User: How can a small helical binder grip a surface made mostly of polar and charged side chains, with only scattered hydrophobic ones? The site is on ribonuclease M5 from Erysipelotrichaceae, and the binder is a 65-residue minibinder.

Target sequence: MDRIYEIIVVEGRHDTQQLKKYFDCETIETGGSSIDDKVIEQIRYAASTRGVIVFTDPDTPGNQIRHIINQHVPNCKNAFVEKRNARTEKKVGIEHADKDTLWNALQNLVTITNEPKGSLTMSDLFELGLSGKSDSAEIRRKVGEYYHVGDGNAKTMLSRLNCIAITKEELREAIDK

Starting binder: MTFTAEEMKEIMDALLDAYFRAFERYDKVDPDSERGIRLEDRMVALLKAYNALQEELKAYEEANQ

Predicted starting complex, target first:
């Protein structure tokens, strides 16, 4: 399956689930219009590396999120889906859009790649001390701060680092500082 | 033929502002109405133009590093 290279910023997990139903992609979830500064930094880093597409619901909360992100993060692209194509009888949102609707909103903004996501493995994290040692949590915290991907357990850290395509060698160098 | 980086930024700001103003009207109408459809098409066009200028600005900045 071809992958979307850019990182897609969405409101919540249901939007992520809908997108991943049809596309091989990675997302950042804002969780609402009161966006945490840590999430803004995550988006800023993604924008500077892979590129970011802001894709929020065609409603007031979604456009508040879009506005905030575009004010704080340079170089974002903006996807839009019409309400008429993203709703049920009672609900509006990206989670209600079919594949063709989502693709039409994204197709001119995305880069389709055959390049693998980052290639880090849990074995790599273990080798580098990000798991399996008494100080692994502290090492993960420092790595998360350095790469602006936040704190988390080893599995979360693996996913986030691969999302931004950090190589094993880059990670080793960052840890050895 | 082309805009300067500063001109592109000014145009992008204007496009995004027009998008949000169009949305304010759009939020008050039936999206299935003729007016709702025209407002949706306008918002799509504004973001399309915004995204195109974003790509142009990125290319300009990369060429001038």
């Amino acid at each position: 399956m071809d992958r979307i290279y850019e990182i897609i910023v969405v409101e919540g997990r249901h939007d992520t689930q809908q997108l991943k139903k049809y596309f091989d992609c990675e997302t950042i979830e804002t969780g609402g219009s009161s966006i945490d500064d840590k999430v803004i930094e995550q988006i800023r880093y993604a924008a500077s590396t892979r590129g970011v597409i802001v894709f929020t619901d065609p409603d007031t909360p979604g456009n508040q999120i879009r506005h905030i992100i575009n004010q704080h993060v340079p170089n974002c692209k903006n996807a839009f889906v019409e309400k008429r194509n993203a709703r049920t009888e009672k609900k509006v949102g990206i989670e209600h859009a079919d594949k063709d609707t989502l693709w039409n909103a994204l197709q001119n903004l995305v880069t389709i790649t055959n390049e693998p996501k980052g290639s880090l493995t849990m074995s790599d994290l273990f080798e580098l001390g990000l798991s399996g040692k008494s100080d692994s949590a502290e090492i993960r915290r420092k790595v998360g701060e350095y790469y602006h991907v936040g704190d988390g357990n080893a599995k979360t850290m693996l996913s986030r680092l691969n999302c931004i395509a950090i190589t094993k060698e880059e990670l080793r160098e960052a840890i050895d500082k | 033929m082309t805009f300067t980086a500063e001109e592109m930024k000014e145009i992008m700001d204007a496009l995004l502002d027009a998008y949000f103003r169009a949305f304010e009207r759009y939020d008050k109408v039936d999206p299935d109405s003729e007016r709702g459809i025209r407002l949706e098409d306008r918002m799509v066009a504004l973001l399309k133009a915004y995204n195109a200028l974003q790509e142009e600005l990125k290319a300009y900045e990369e060429a001038n590093q």

Model: Polar groups give up water when they are buried, so a binder has to offer them partners while covering whatever nonpolar surface is available. Here the binder's first helix lies against the target's helical residues Asn63, Arg66, His67 and Asn70. Its second follows the strand and loops from target Asn75 to Arg84. All structures and outcomes here come from computation, with none measured in an experiment.

User: The first trial combines D32N and E40D. What happens?

Model: The pair underperforms the starting design in silico. Binder Asp32, in a loop, forms a salt bridge with target Arg87. Glu40, in the second helix, forms one with target Arg84 and hydrogen-bonds to the backbone of Lys83. The variant cannot be placed reliably. Removing one charge and shortening the other side chain may disrupt these pairings, but the effects cannot be separated.

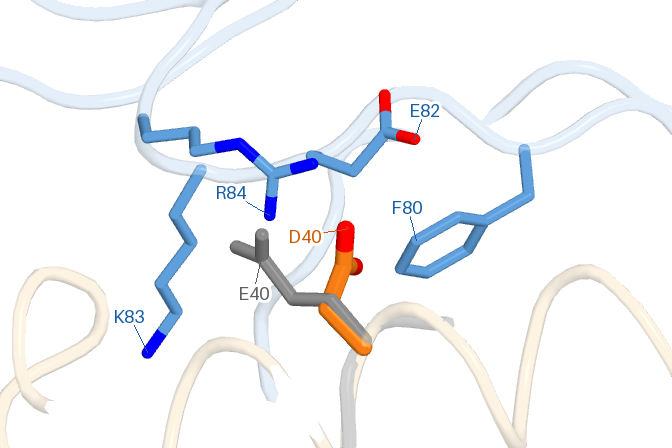
E40D laid onto the earlier pose near target Glu82, Lys83 and Arg84, with the old side chain gray, the new one orange and target residues blue. Dashes in these pictures mark polar contacts in a single prediction; the text goes by what most predictions agree on, which may be fewer bonds.

User: What about V44A, in the second helix?

Model: It gives a predicted gain and becomes the running best. Valine touches target Phe80 and Glu82, whereas alanine touches only Phe80. The contacts alone do not explain the gain, though a smaller side chain may let the helix settle more comfortably.

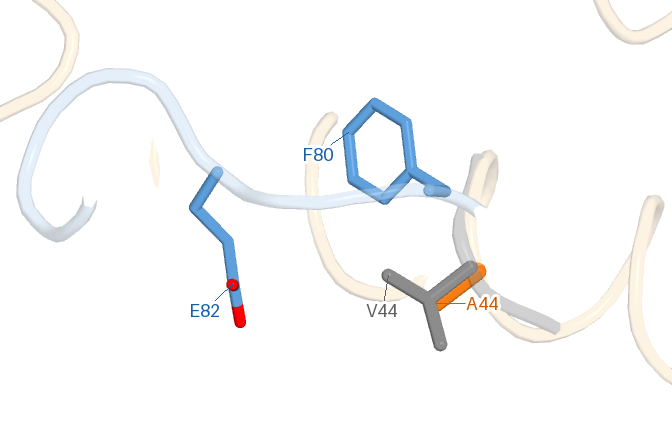
V44A beside target Phe80 and Glu82.

User: How do E40F and Q54F fare together?

Model: They outperform the running best in silico, and both are carried forward. Position 40 trades its salt bridge with target Arg84 for a ring lying against Phe80, Glu82 and Lys83. At the other end of the helix, Phe54 gives up glutamine's hydrogen bond to the backbone of target Cys76 but covers Asn75, Cys76 and Lys77.

Binder Tyr50 now bonds to that backbone and Ala44 reaches target Glu82, while binder Tyr26 and Asp27 lose contacts with target Lys83 and Thr60, respectively. Broader nonpolar contact plausibly outweighs the lost polar bonds, though neither ring can be credited alone.

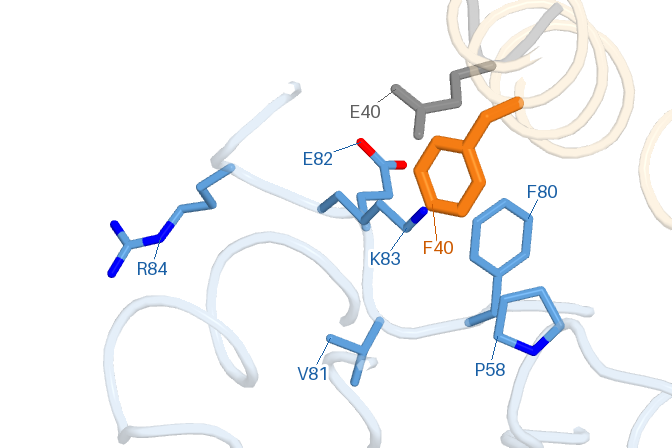
E40F among target Phe80, Glu82, Lys83 and Arg84.

User: And A44M with E55K?

Model: That is a large predicted loss, with no dependable binding arrangement. Methionine may crowd the spot where alanine meets target Phe80 and Glu82. Lysine replaces the glutamate paired with target Lys77, putting like charges together. Either could be responsible.

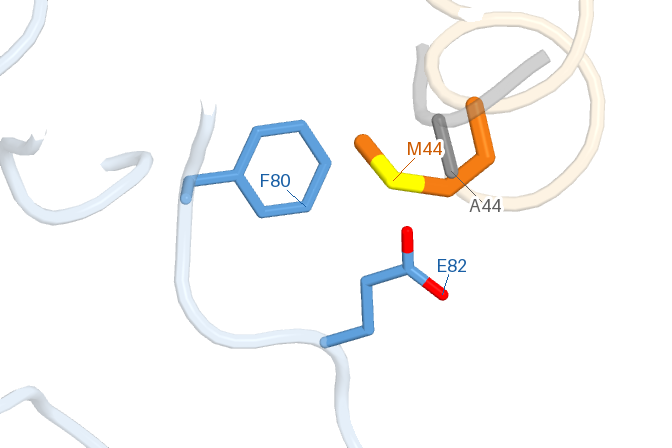
A44M laid onto the earlier pose beside target Phe80 and Glu82.

User: What does E55H do by itself?

Model: It underperforms badly in silico, and the binder's placement becomes uncertain. Histidine is mostly neutral and cannot reproduce glutamate's salt bridge with target Lys77, which suggests that the negative charge matters.

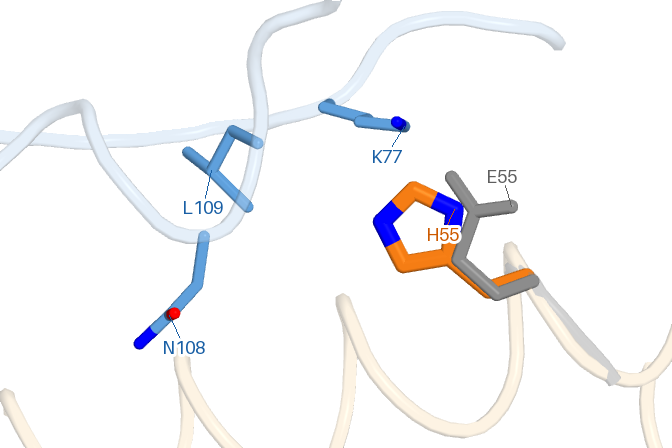
E55H laid onto the earlier pose near target Lys77, Asn108 and Leu109.

User: The next trial pairs F23H with A44V. How does it compare?

Model: The predicted loss is large, and no convincing complex emerges. Binder Phe23, in the first helix, rests against target Pro58, Asp59, Thr60 and Asn63, a patch that the smaller, more polar histidine may cover poorly. Valine restores the bulk whose removal helped earlier, so histidine cannot take all the blame.

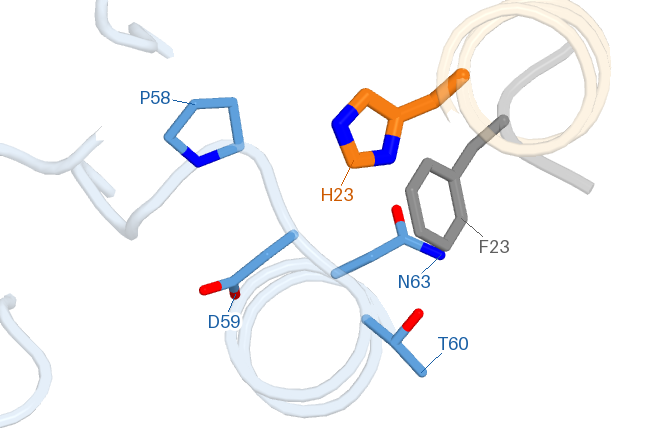
F23H near target Pro58, Asp59, Thr60 and Asn63.

User: What comes of F54L and E55P?

Model: This variant underperforms the running best in silico. Leu54 retains target Asn75 and Lys77 but loses Cys76. Pro55 makes no lasting contact, so the salt bridge with Lys77 disappears, and binder Ala44 loses target Glu82. Proline also tends to disturb helices. The contacts do not explain why this loss is milder than that from E55H.

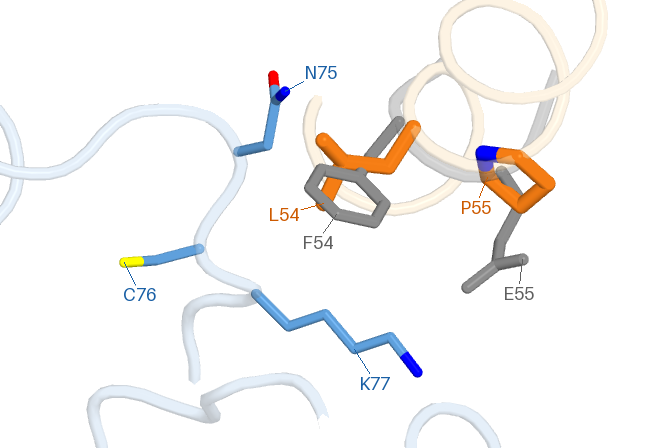
F54L and E55P beside target Asn75, Cys76 and Lys77.

User: How about Y50I, in the same helix?

Model: A large predicted loss follows. Tyrosine hydrogen-bonds to the backbone of target Cys76, whereas isoleucine is shorter, has no hydroxyl and makes no consistent contact. Binder Phe54 also loses Cys76, so the tyrosine may help seat this end of the helix.

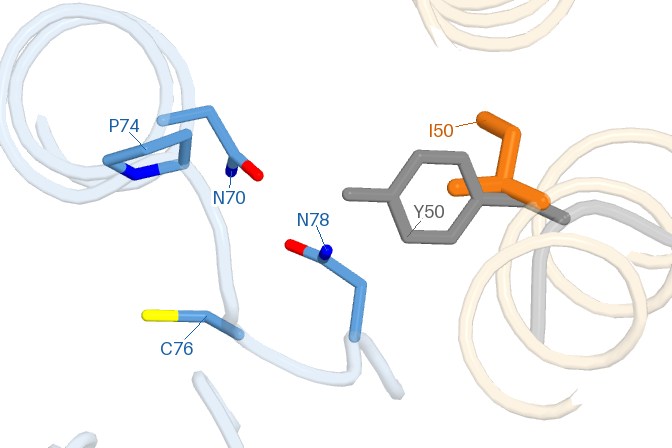
Y50I near target Asn70, Pro74, Cys76 and Asn78.

User: What is the effect of L16S, in the first helix?

Model: In silico it underperforms by a wide margin, leaving no trustworthy pose. Leucine lies against target Asn70. Although serine might seem a natural partner for an amide, it probably lacks the bulk to fill that space and may also support the binder's helix less well.

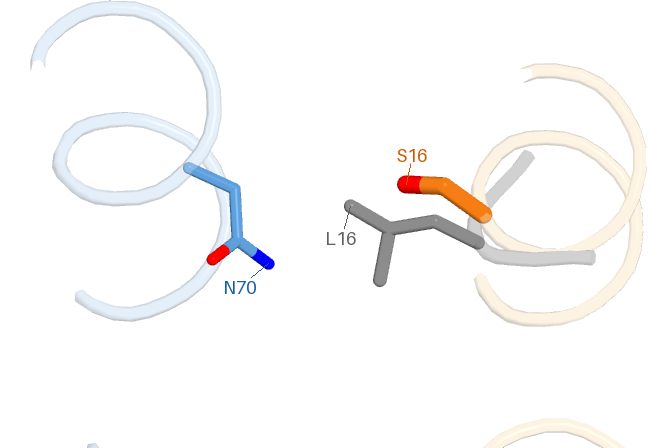
L16S beside target Asn70.

User: And Y19N together with D32N?

Model: They bring a large predicted loss. Binder Tyr19 hydrogen-bonds to target Asn63 and lies against Arg66 and Phe80, which Asn19 only grazes. Binder Phe20 and Ala44 lose contacts too. Position 32 goes from brushing target Ala86 to contacting Arg87, with a backbone hydrogen bond, and binder Asp27 regains target Thr60. These peripheral additions apparently cannot offset the central losses, though the trial does not isolate either substitution.

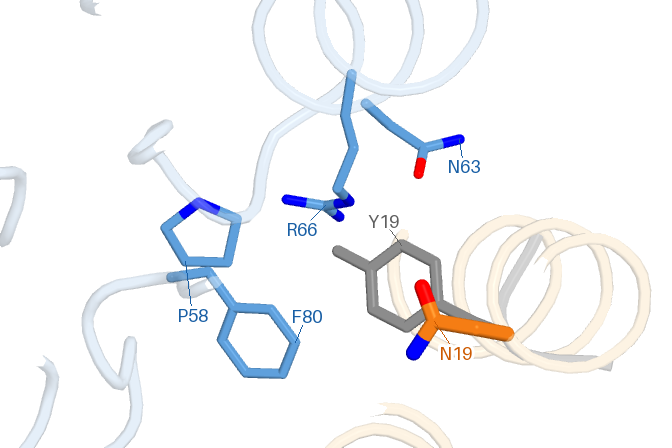
Y19N near target Asn63, Arg66 and Phe80.

User: What happens with F20H and Y50S?

Model: The combination heavily underperforms in silico. Binder Phe20 spans target Asn63, Arg66 and His67, but histidine keeps only His67. Ser50 loses tyrosine's bond to the target's Cys76 backbone, suggesting that a hydroxyl needs enough reach to be useful. Binder Ala44 also slips off target Glu82. Both helices lose contact, and each substitution's share is unknown.

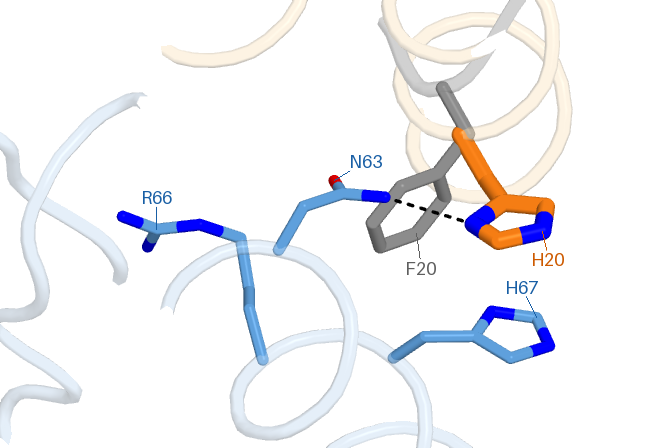
F20H beside target Asn63, Arg66 and His67.

User: How does E55L fare?

Model: It produces a large predicted loss. The salt bridge with target Lys77 gives way to glancing contact with Lys77 and Asn108. The binder shifts, and its Phe20, Met43 and Ala44 lose target Asn63, Phe80 and Glu82, respectively. The charge pair may therefore help position the whole binder.

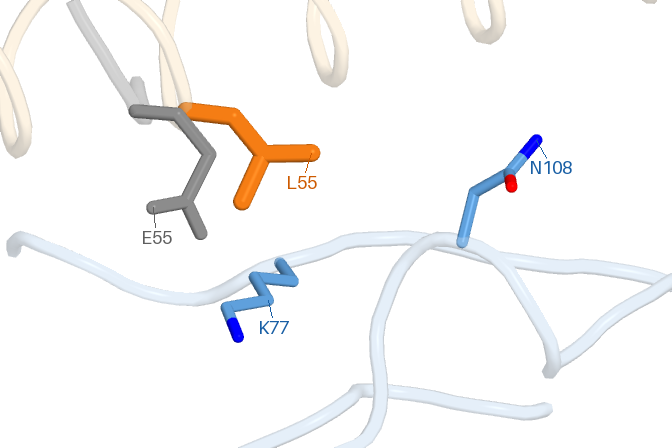
E55L near target Lys77 and Asn108.

User: What about F40W?

Model: Tryptophan underperforms phenylalanine in silico. It keeps target Phe80, Glu82 and Lys83 and adds Pro58, but binder Ala44 loses Glu82. The larger ring may nudge the neighbouring helical turn away, so touching more of the target need not mean fitting better.

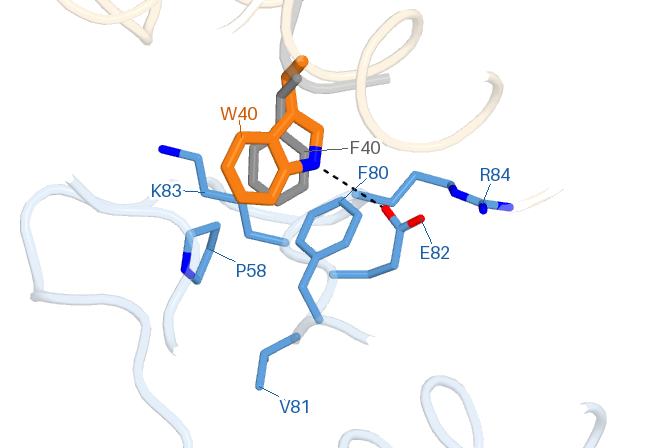
F40W among target Pro58, Phe80, Glu82 and Lys83.

User: What does Y19G do?

Model: The result is a large predicted loss, without a well-defined complex. Glycine removes the hydrogen bond to target Asn63 and the ring against Arg66 and Phe80, and it favors helices poorly. This single substitution supports the idea that losing tyrosine also hurt the Y19N variant.

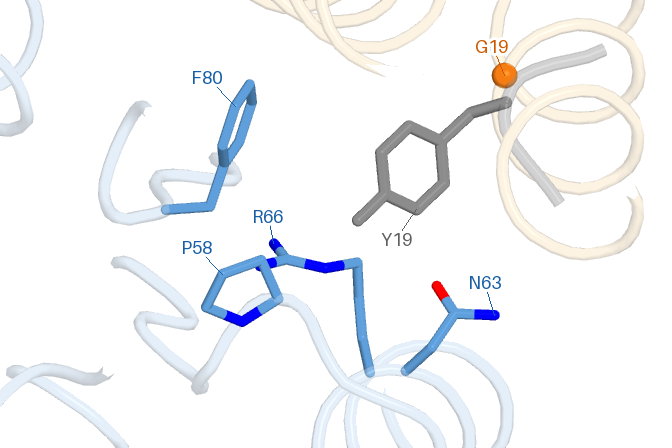
Y19G near target Asn63, Arg66 and Phe80.

User: And F54K?

Model: It severely underperforms in silico, and its position on the target is unresolved. A flexible, positive chain replaces the ring covering target Asn75, Cys76 and Lys77. Lost packing and repulsion from Lys77 are both plausible causes.

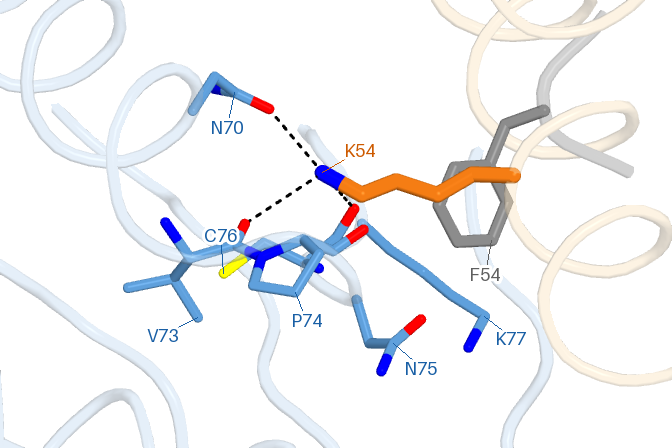
F54K near target Asn75, Cys76 and Lys77.

User: How does L47F, midway along the second helix, turn out?

Model: The predicted loss is large. Phenylalanine keeps leucine's contacts with target Asn78 and Phe80 and adds Arg66, while binder Ala44 loses target Glu82. That modest change hardly explains the size of the loss, though the rigid ring may be too bulky here.

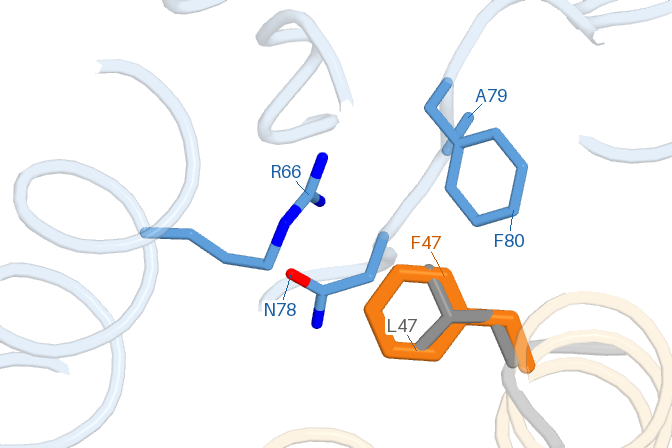
L47F among target Arg66, Asn78 and Phe80.

User: What about E55D?

Model: It outperforms the running best in silico and is kept. Aspartate preserves the salt bridge with target Lys77, although it no longer lies against that residue as glutamate does. The shorter chain may hold the charge in place with less flexibility to lose, but the contacts do not establish why it helps.

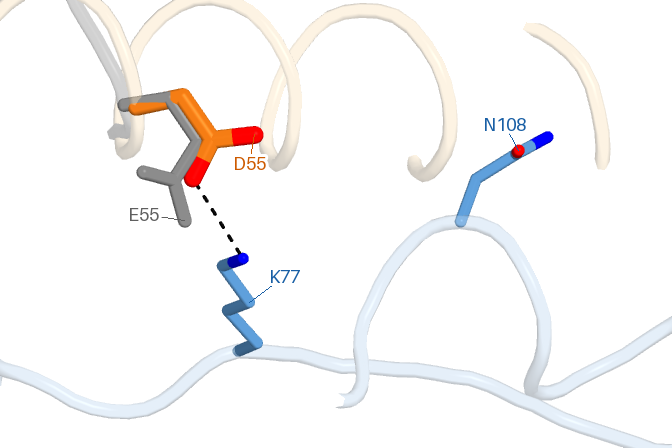
E55D near target Lys77 and Asn108.

User: Which design is best overall?

Model: The one carrying E40F, V44A, Q54F and E55D. It far outperforms the starting design in silico, and its interface is predicted with confidence.

Final binder: MTFTAEEMKEIMDALLDAYFRAFERYDKVDPDSERGIRLFDRMAALLKAYNALFDELKAYEEANQ

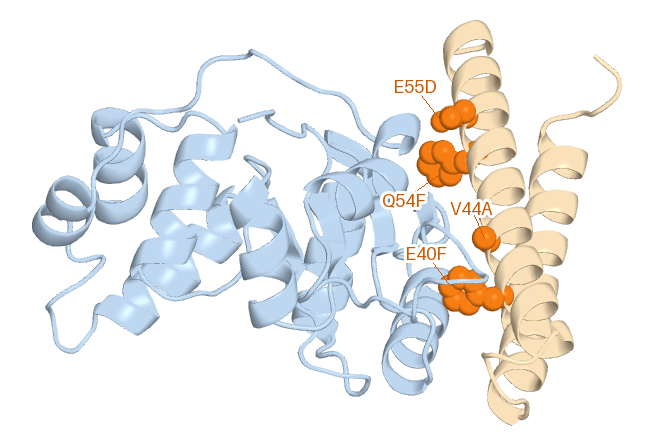
The final complex, with the target pale blue, the binder pale orange and side chains that differ from the start as orange spheres.

User: What does this target want from a binder?

Model: The predictions favor broad nonpolar contact, even over polar residues, with a few well-placed polar partners. On the binder's first helix, they favor Leu16 against target Asn70 and Tyr19 linking target Asn63, Arg66 and Phe80. Phe20 and Phe23 extend that cover, though they were changed only alongside other substitutions.

On the second helix, they favor Phe40, Met43, a small Ala44 and Leu47 around target Phe80. Binder Asn51, never varied, bonds to the target's Asn78 backbone. Further along, they favor Phe54 over target Asn75 to Lys77 and an acid at binder position 55, preferably aspartate, paired with Lys77. Tyr50 is worth keeping, although its hydrogen bond is not seen in the final model.

The predictions disfavor extra bulk at binder positions 40, 44 and 47, small or polar replacements for the first helix's hydrophobic and aromatic contacts, and either losing the acid or adding a positive charge beside target Lys77.